Tuning an antibody against an HPt domain protein

The target is an HPt domain-containing protein from candidate phyla bacteria: MNDQALVLDMKDLLRNAGDDRELLDELADTFVEEVPGWIGRLRAAVSSGDTGETFSVAHSLNGAVAFFKAAAVQRAAAELEAMGLAARLDGAPERLDRLEAHLRELVEVLRAAPWRR

The starting antibody Fv, numbered sequentially along each chain: VH: EVQLQESGPSLVKPSQTLSLTCSVTGDSVTSNAWSWIRKFPGNKLEYMGYIFPRGRTLYHPSLKSRISITRDTSKNQYYLQLNSVTTEDTATYYCASFSGDVWGAGTTVTVSS VL: DIVLTQSPATLSVTPGDSVSLSCRASQSVNNNLHWYQQKSHESPRLLIKYASTLNSGIPSRFSGSGSGTDFTLSINSVETEDFGMYFCQQINSQPSTFGGGTKLEIK

All structures and outcomes here are computed predictions, not laboratory measurements.

Would VL N55→A, in CDR-L2, strengthen the predicted grip on the target? Result: No, modelled binding stays roughly where it was. The asparagine only grazes the target's H59, and alanine makes no lasting contact, so little seems to depend on this side chain. The starting design remains the best so far.

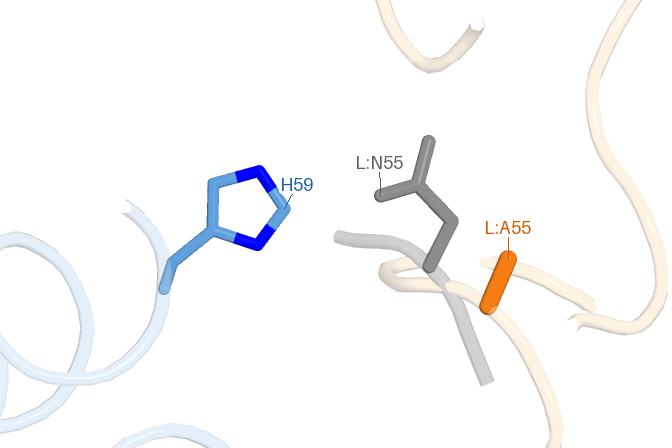
VL N55→A beside target H59, with the old side chain in gray, the new one in orange and the target in blue. In every panel, a dashed line is a polar contact in that particular model; the text counts only contacts that most of the models share.

Is VH R56→N, in CDR-H2, expected to increase affinity? Result: No, a large decrease is expected. The arginine forms salt bridges with the target's D20, E22 and E26 and lies against L23. With asparagine, the antibody cannot be placed reliably, probably because a short, neutral side chain cannot serve this acidic cluster.

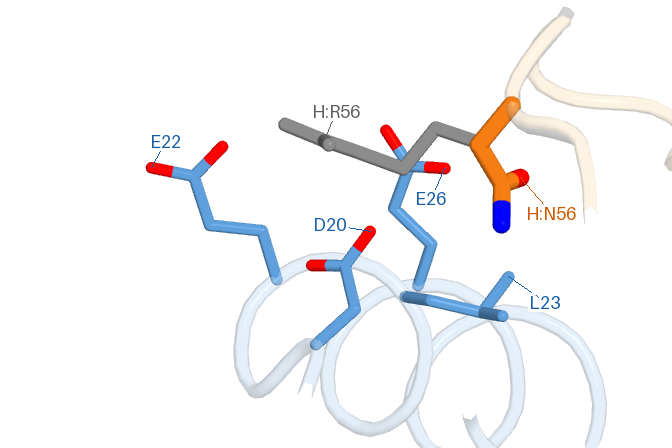
VH R56→N laid onto the earlier pose, with target D20, E22, L23 and E26.

Does VL T53→I, in CDR-L2, sacrifice predicted binding strength? Result: No, modelled strength is preserved. Threonine brushes the target's A78 and E81, whereas isoleucine rests against R75. Meanwhile VH D101 loses its hydrogen bond to target H59. The gain and loss may cancel, and the change is not kept.

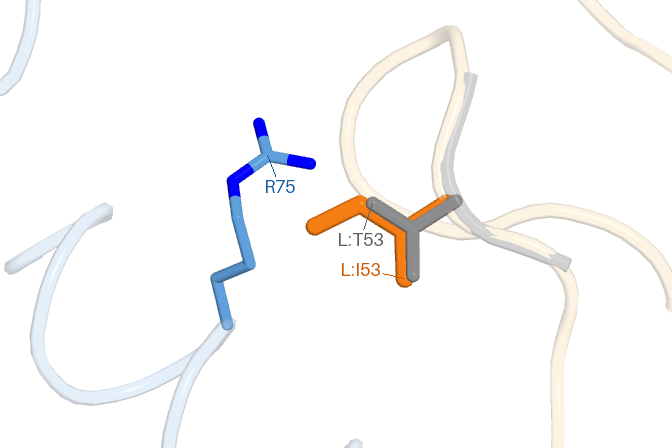
VL T53→I near target R75, with the old binder laid onto the new pose.

Does VL N92→V, in CDR-L3, weaken the modelled interaction? Result: Yes, it is predicted to be far weaker. The asparagine's contacts are backbone hydrogen bonds with the target's N16 and K69, and the valine variant finds no dependable binding position. A branched, nonpolar side chain may disturb the local shape those bonds need.

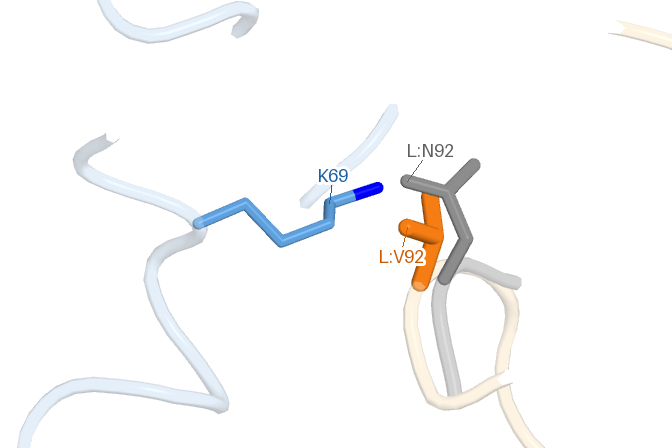
VL N92→V laid onto the earlier pose, with target K69.

Would VH T57→Y, in CDR-H2, tighten the computed hold on the target? Result: No, predicted binding is about the same. Both residues merely skim the target's L23, so the large ring adds no useful contact. The starting design still stands.

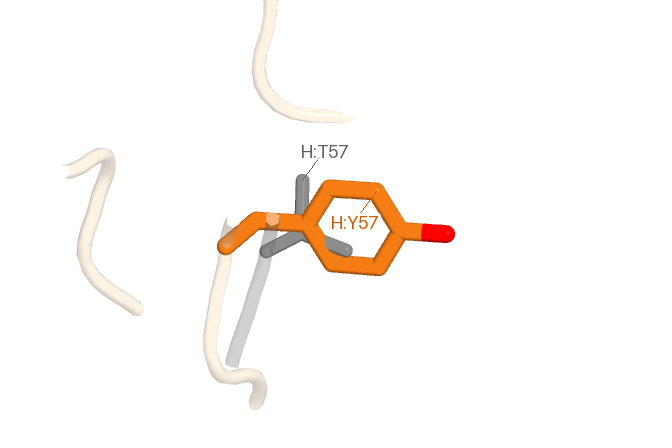
VH T57→Y, with no target residue close enough to be drawn.

Is VH P53→N, in CDR-H2, expected to raise affinity? Result: Yes, an increase is expected. Proline has no steady contact, while asparagine settles against the target's T30 and makes a backbone hydrogen bond with E26. Replacing proline frees a backbone NH and relaxes the loop, which may help it meet the helix. Although VH R56 loses its salt bridge to E26, this becomes the best design so far, and the next round builds on it.

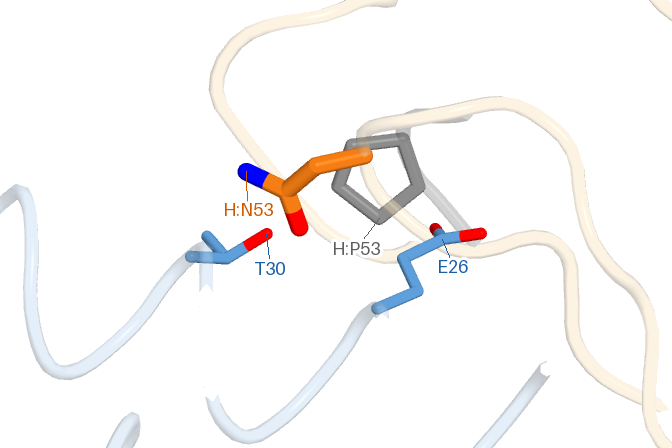
VH P53→N with target E26 and T30.

Does VL N92→D give up any predicted strength? Result: No, modelled strength holds about level. Aspartate, close to asparagine in shape, keeps the backbone hydrogen bonds with the target's N16 and K69 and adds a salt bridge to K69. That brings no net gain, and VL Y50 loses contact with target A66. The asparagine stays.

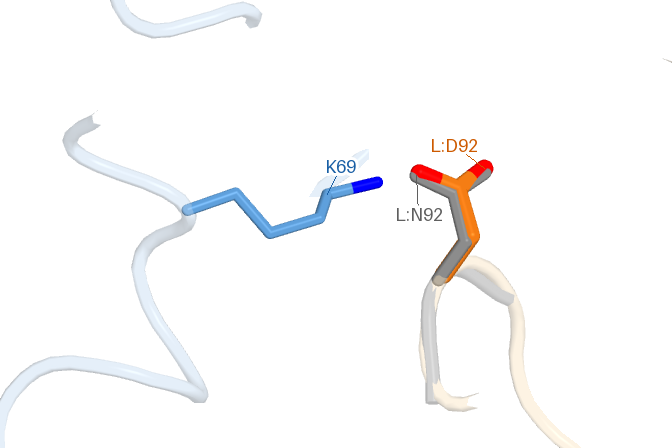
VL N92→D with target K69.

Does VL S93→E, in CDR-L3, loosen the computed interaction? Result: Yes, predicted binding weakens. Serine lightly touches the target's N16. Glutamate reaches a salt bridge with R15 but also comes close to the negatively charged D12, and VH L58 slips off target L23. Repulsion and lost packing plausibly outweigh the new charge pair.

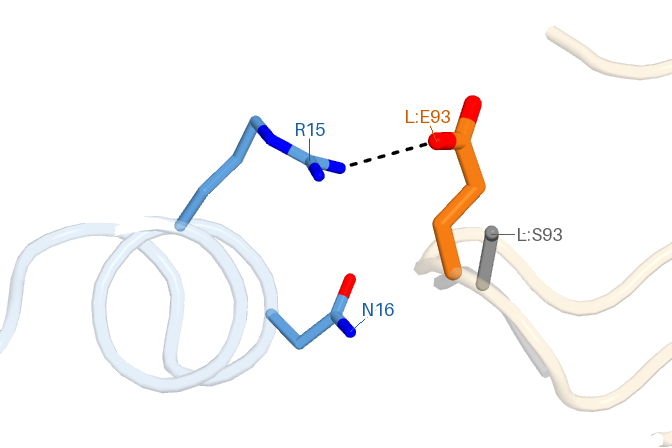
VL S93→E with target R15 and N16.

Would VH R56→M strengthen the modelled grip? Result: No, the predicted grip is much weaker. In the best design so far, the arginine pairs with the target's D20 and E22 and lies along L23 and E26. Methionine is long and flexible too, yet gives no trustworthy placement. Together with the asparagine result, this suggests that the positive charge matters and length alone is not enough.

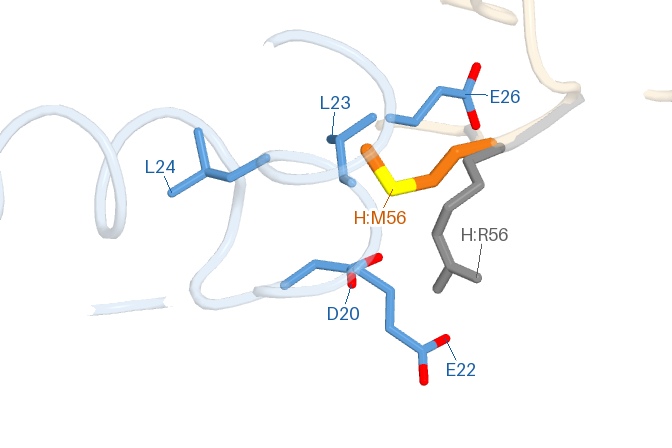
VH R56→M laid onto the earlier pose, with target D20, E22, L23, L24 and E26.

Is VL T53→Q expected to improve affinity? Result: Yes, it is expected to rise. Where threonine only brushes the target's A78, glutamine forms a hydrogen bond with N62, though VL Y50 loses contact with target A66. Since isoleucine brought no gain here, a longer reach with a polar tip seems to be what helps. The change joins VH P53→N in the best design so far.

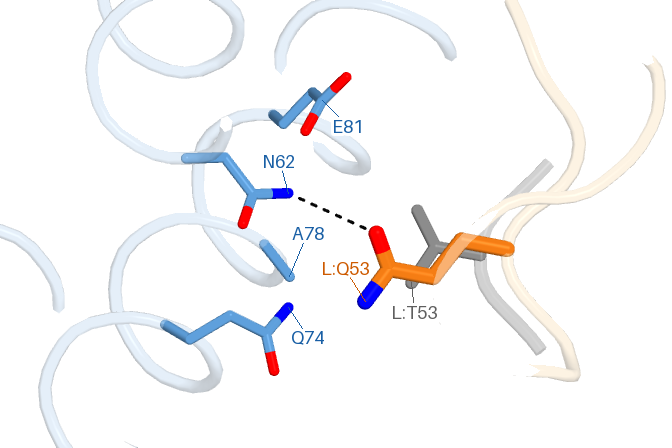
VL T53→Q with target N62, Q74, A78 and E81.

Does VH L58→I, in CDR-H2, sacrifice computed binding strength? Result: Yes, a great deal of predicted strength is lost. Both isomers sit against the target's A17 and L23, so the local contacts do not explain it. Elsewhere, VH F52, R56 and F98 gain contacts, while VL K49 and Q53 lose their hydrogen bonds to target H59 and N62. Isoleucine's earlier branch point may subtly alter how the whole antibody sits.

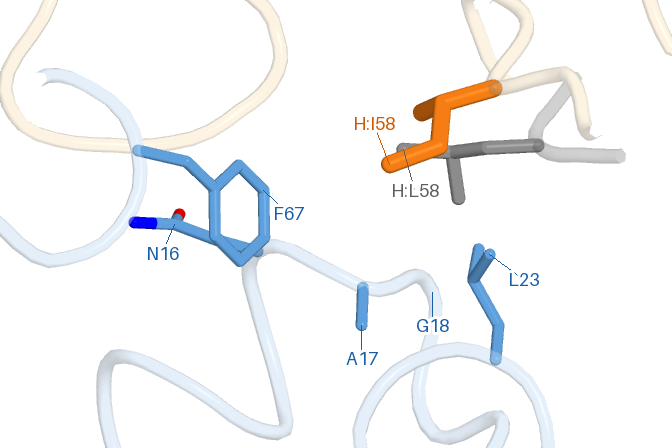
VH L58→I with target N16, A17, G18, L23 and F67.

Does VL N92→L weaken the predicted interaction? Result: Yes, modelled binding drops sharply. Leucine leans on the target's D12, and this position's backbone hydrogen bonds with N16 and K69 disappear. New hydrogen bonds from VL Y50 to target Q74 and from VL I91 to K69 do not make up for it. With valine also poor and aspartate tolerated, the site appears to need a small polar residue.

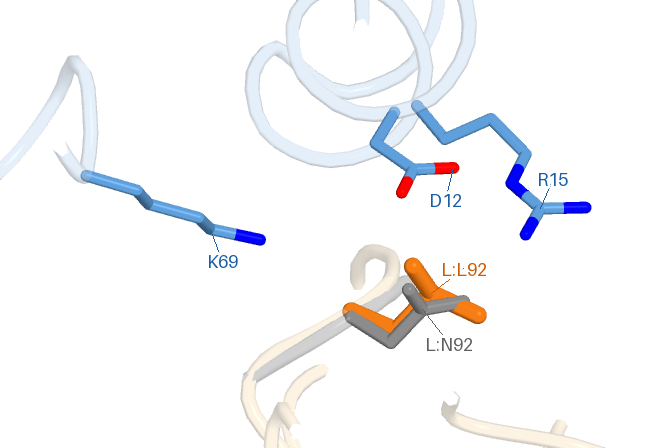
VL N92→L near target D12, R15 and K69, with the old binder laid onto the new pose.

Would VH R54→S, in CDR-H2, give a firmer computed grip? Result: No, the predicted grip is far weaker. The arginine lies against the target's E26, makes a backbone hydrogen bond with it, and forms salt bridges with D29 and E33. Serine has neither the reach nor the charge for those bridges, which is probably why no convincing complex emerges.

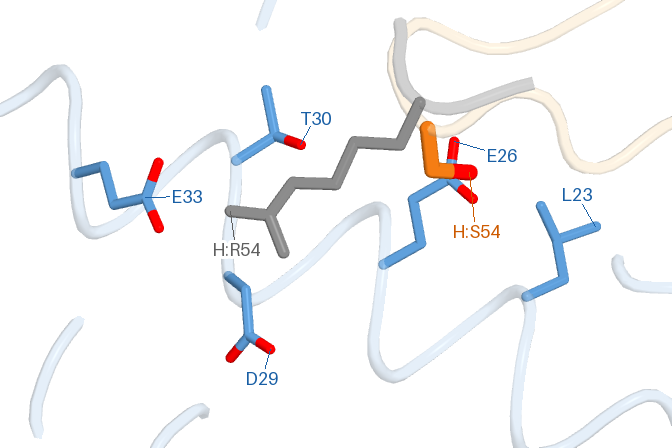
VH R54→S laid onto the earlier pose, with target L23, E26, D29, T30 and E33.

Is VH L58→R expected to increase affinity? Result: No, a steep fall is expected. Leucine covers the target's nonpolar A17 and L23, and with arginine the binding position becomes uncertain. Despite the acidic residues nearby, this spot seems poorly suited to a long, charged side chain.

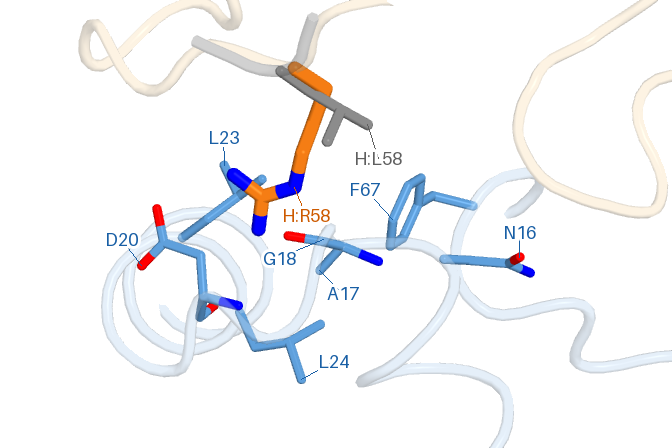
VH L58→R laid onto the earlier pose, with target N16, A17, G18, D20, L23, L24 and F67.

Does VH R54→I cost predicted binding strength? Result: Yes, modelled strength falls, though less than with serine. Isoleucine trades the salt bridges with the target's D29 and E33 for close contact with E26, L27 and T30, and the antibody shifts. VH F52 and F98 gain contacts, VH N53 leaves T30, and VH R56 swaps its bridge with E22 for one with E26. Nonpolar bulk seems to replace only part of what arginine provides.

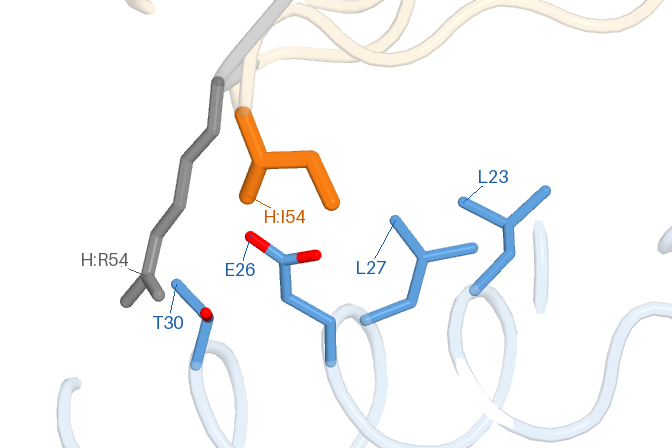
VH R54→I near target L23, E26, L27 and T30, with the old binder laid onto the new pose.

Does VL N31→L, in CDR-L1, weaken the modelled interaction? Result: Yes, it is predicted to weaken. Asparagine just reaches the target's Q74, while leucine has no stable contact, and VL Y50 exchanges its contact with Q74 for one with A66. The polar residue may help position that tyrosine, though such light contacts leave the cause unclear.

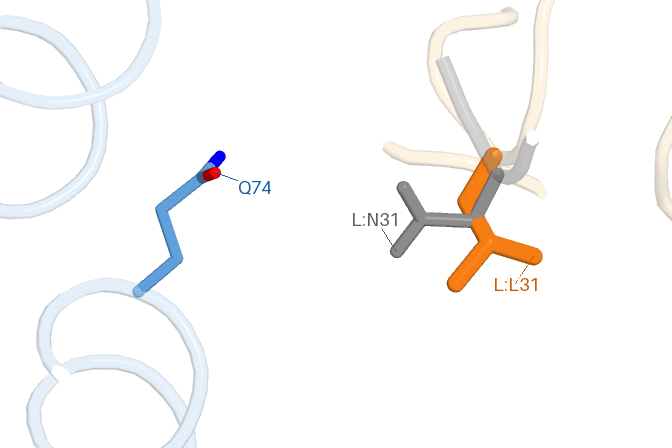
VL N31→L with target Q74.

Would VH F98→L, in CDR-H3, strengthen the predicted grip? Result: No, modelled binding weakens. Phenylalanine grazes the target's A66 and F67. The smaller leucine no longer reaches them steadily, although VL Y50 gains contact with A66. The ring may fill space or support the loop more than its light contacts suggest.

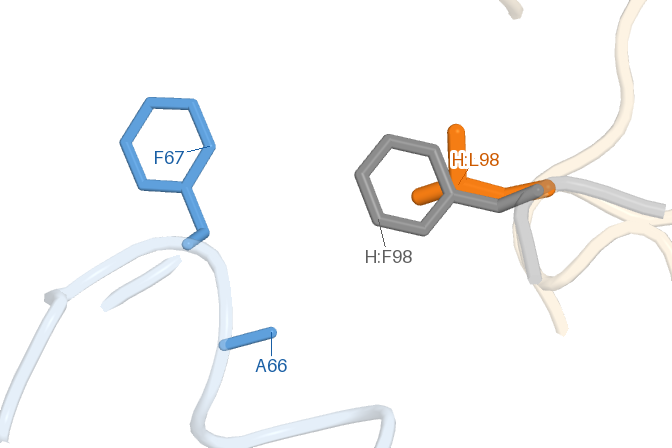
VH F98→L with target A66 and F67.

The best design overall carries VH P53→N and VL T53→Q. It is predicted to bind far better than the start, with moderate confidence in the modelled interface.

Its sequence is: VH: EVQLQESGPSLVKPSQTLSLTCSVTGDSVTSNAWSWIRKFPGNKLEYMGYIFNRGRTLYHPSLKSRISITRDTSKNQYYLQLNSVTTEDTATYYCASFSGDVWGAGTTVTVSS VL: DIVLTQSPATLSVTPGDSVSLSCRASQSVNNNLHWYQQKSHESPRLLIKYASQLNSGIPSRFSGSGSGTDFTLSINSVETEDFGMYFCQQINSQPSTFGGGTKLEIK

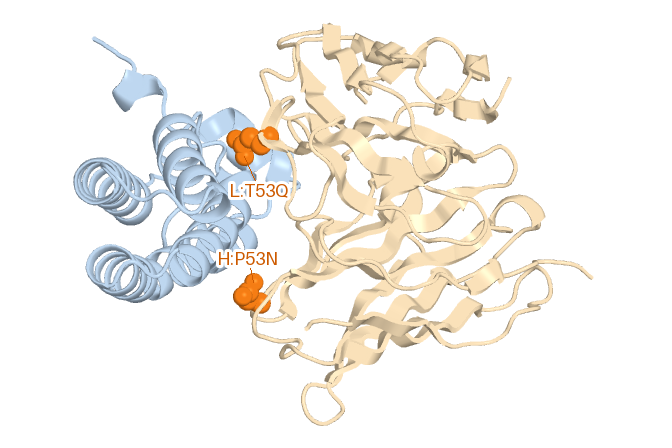
The final complex, with the target in pale blue, the binder in pale orange and the changed side chains as orange spheres.

So what does this target want? The predictions favor arginines at VH 54 and 56, facing the target's acidic D29 and E33 and its D20 and E22, respectively. Beside them, VH F52 and L58 cover the target's nonpolar A17, L23 and L27, with leucine specifically preferred at 58. Asparagine suits VH 53, against target T30, and phenylalanine is better than leucine at VH 98.

On the light chain, the predictions favor glutamine at VL 53 to reach target N62, and asparagine or aspartate at VL 92 to preserve backbone bonds with N16 and K69. Untested contacts complete the site: VH D101 with target H59, VL K49 with H59 and E81, VL Y50 with Q74, VL S56 with F55, and VL Q94 with N16. The models argue against neutralizing either arginine, putting isoleucine or arginine at VH 58, using nonpolar residues at VL 31 or 92, and bringing a negative charge close to the target's D12 from VL 93.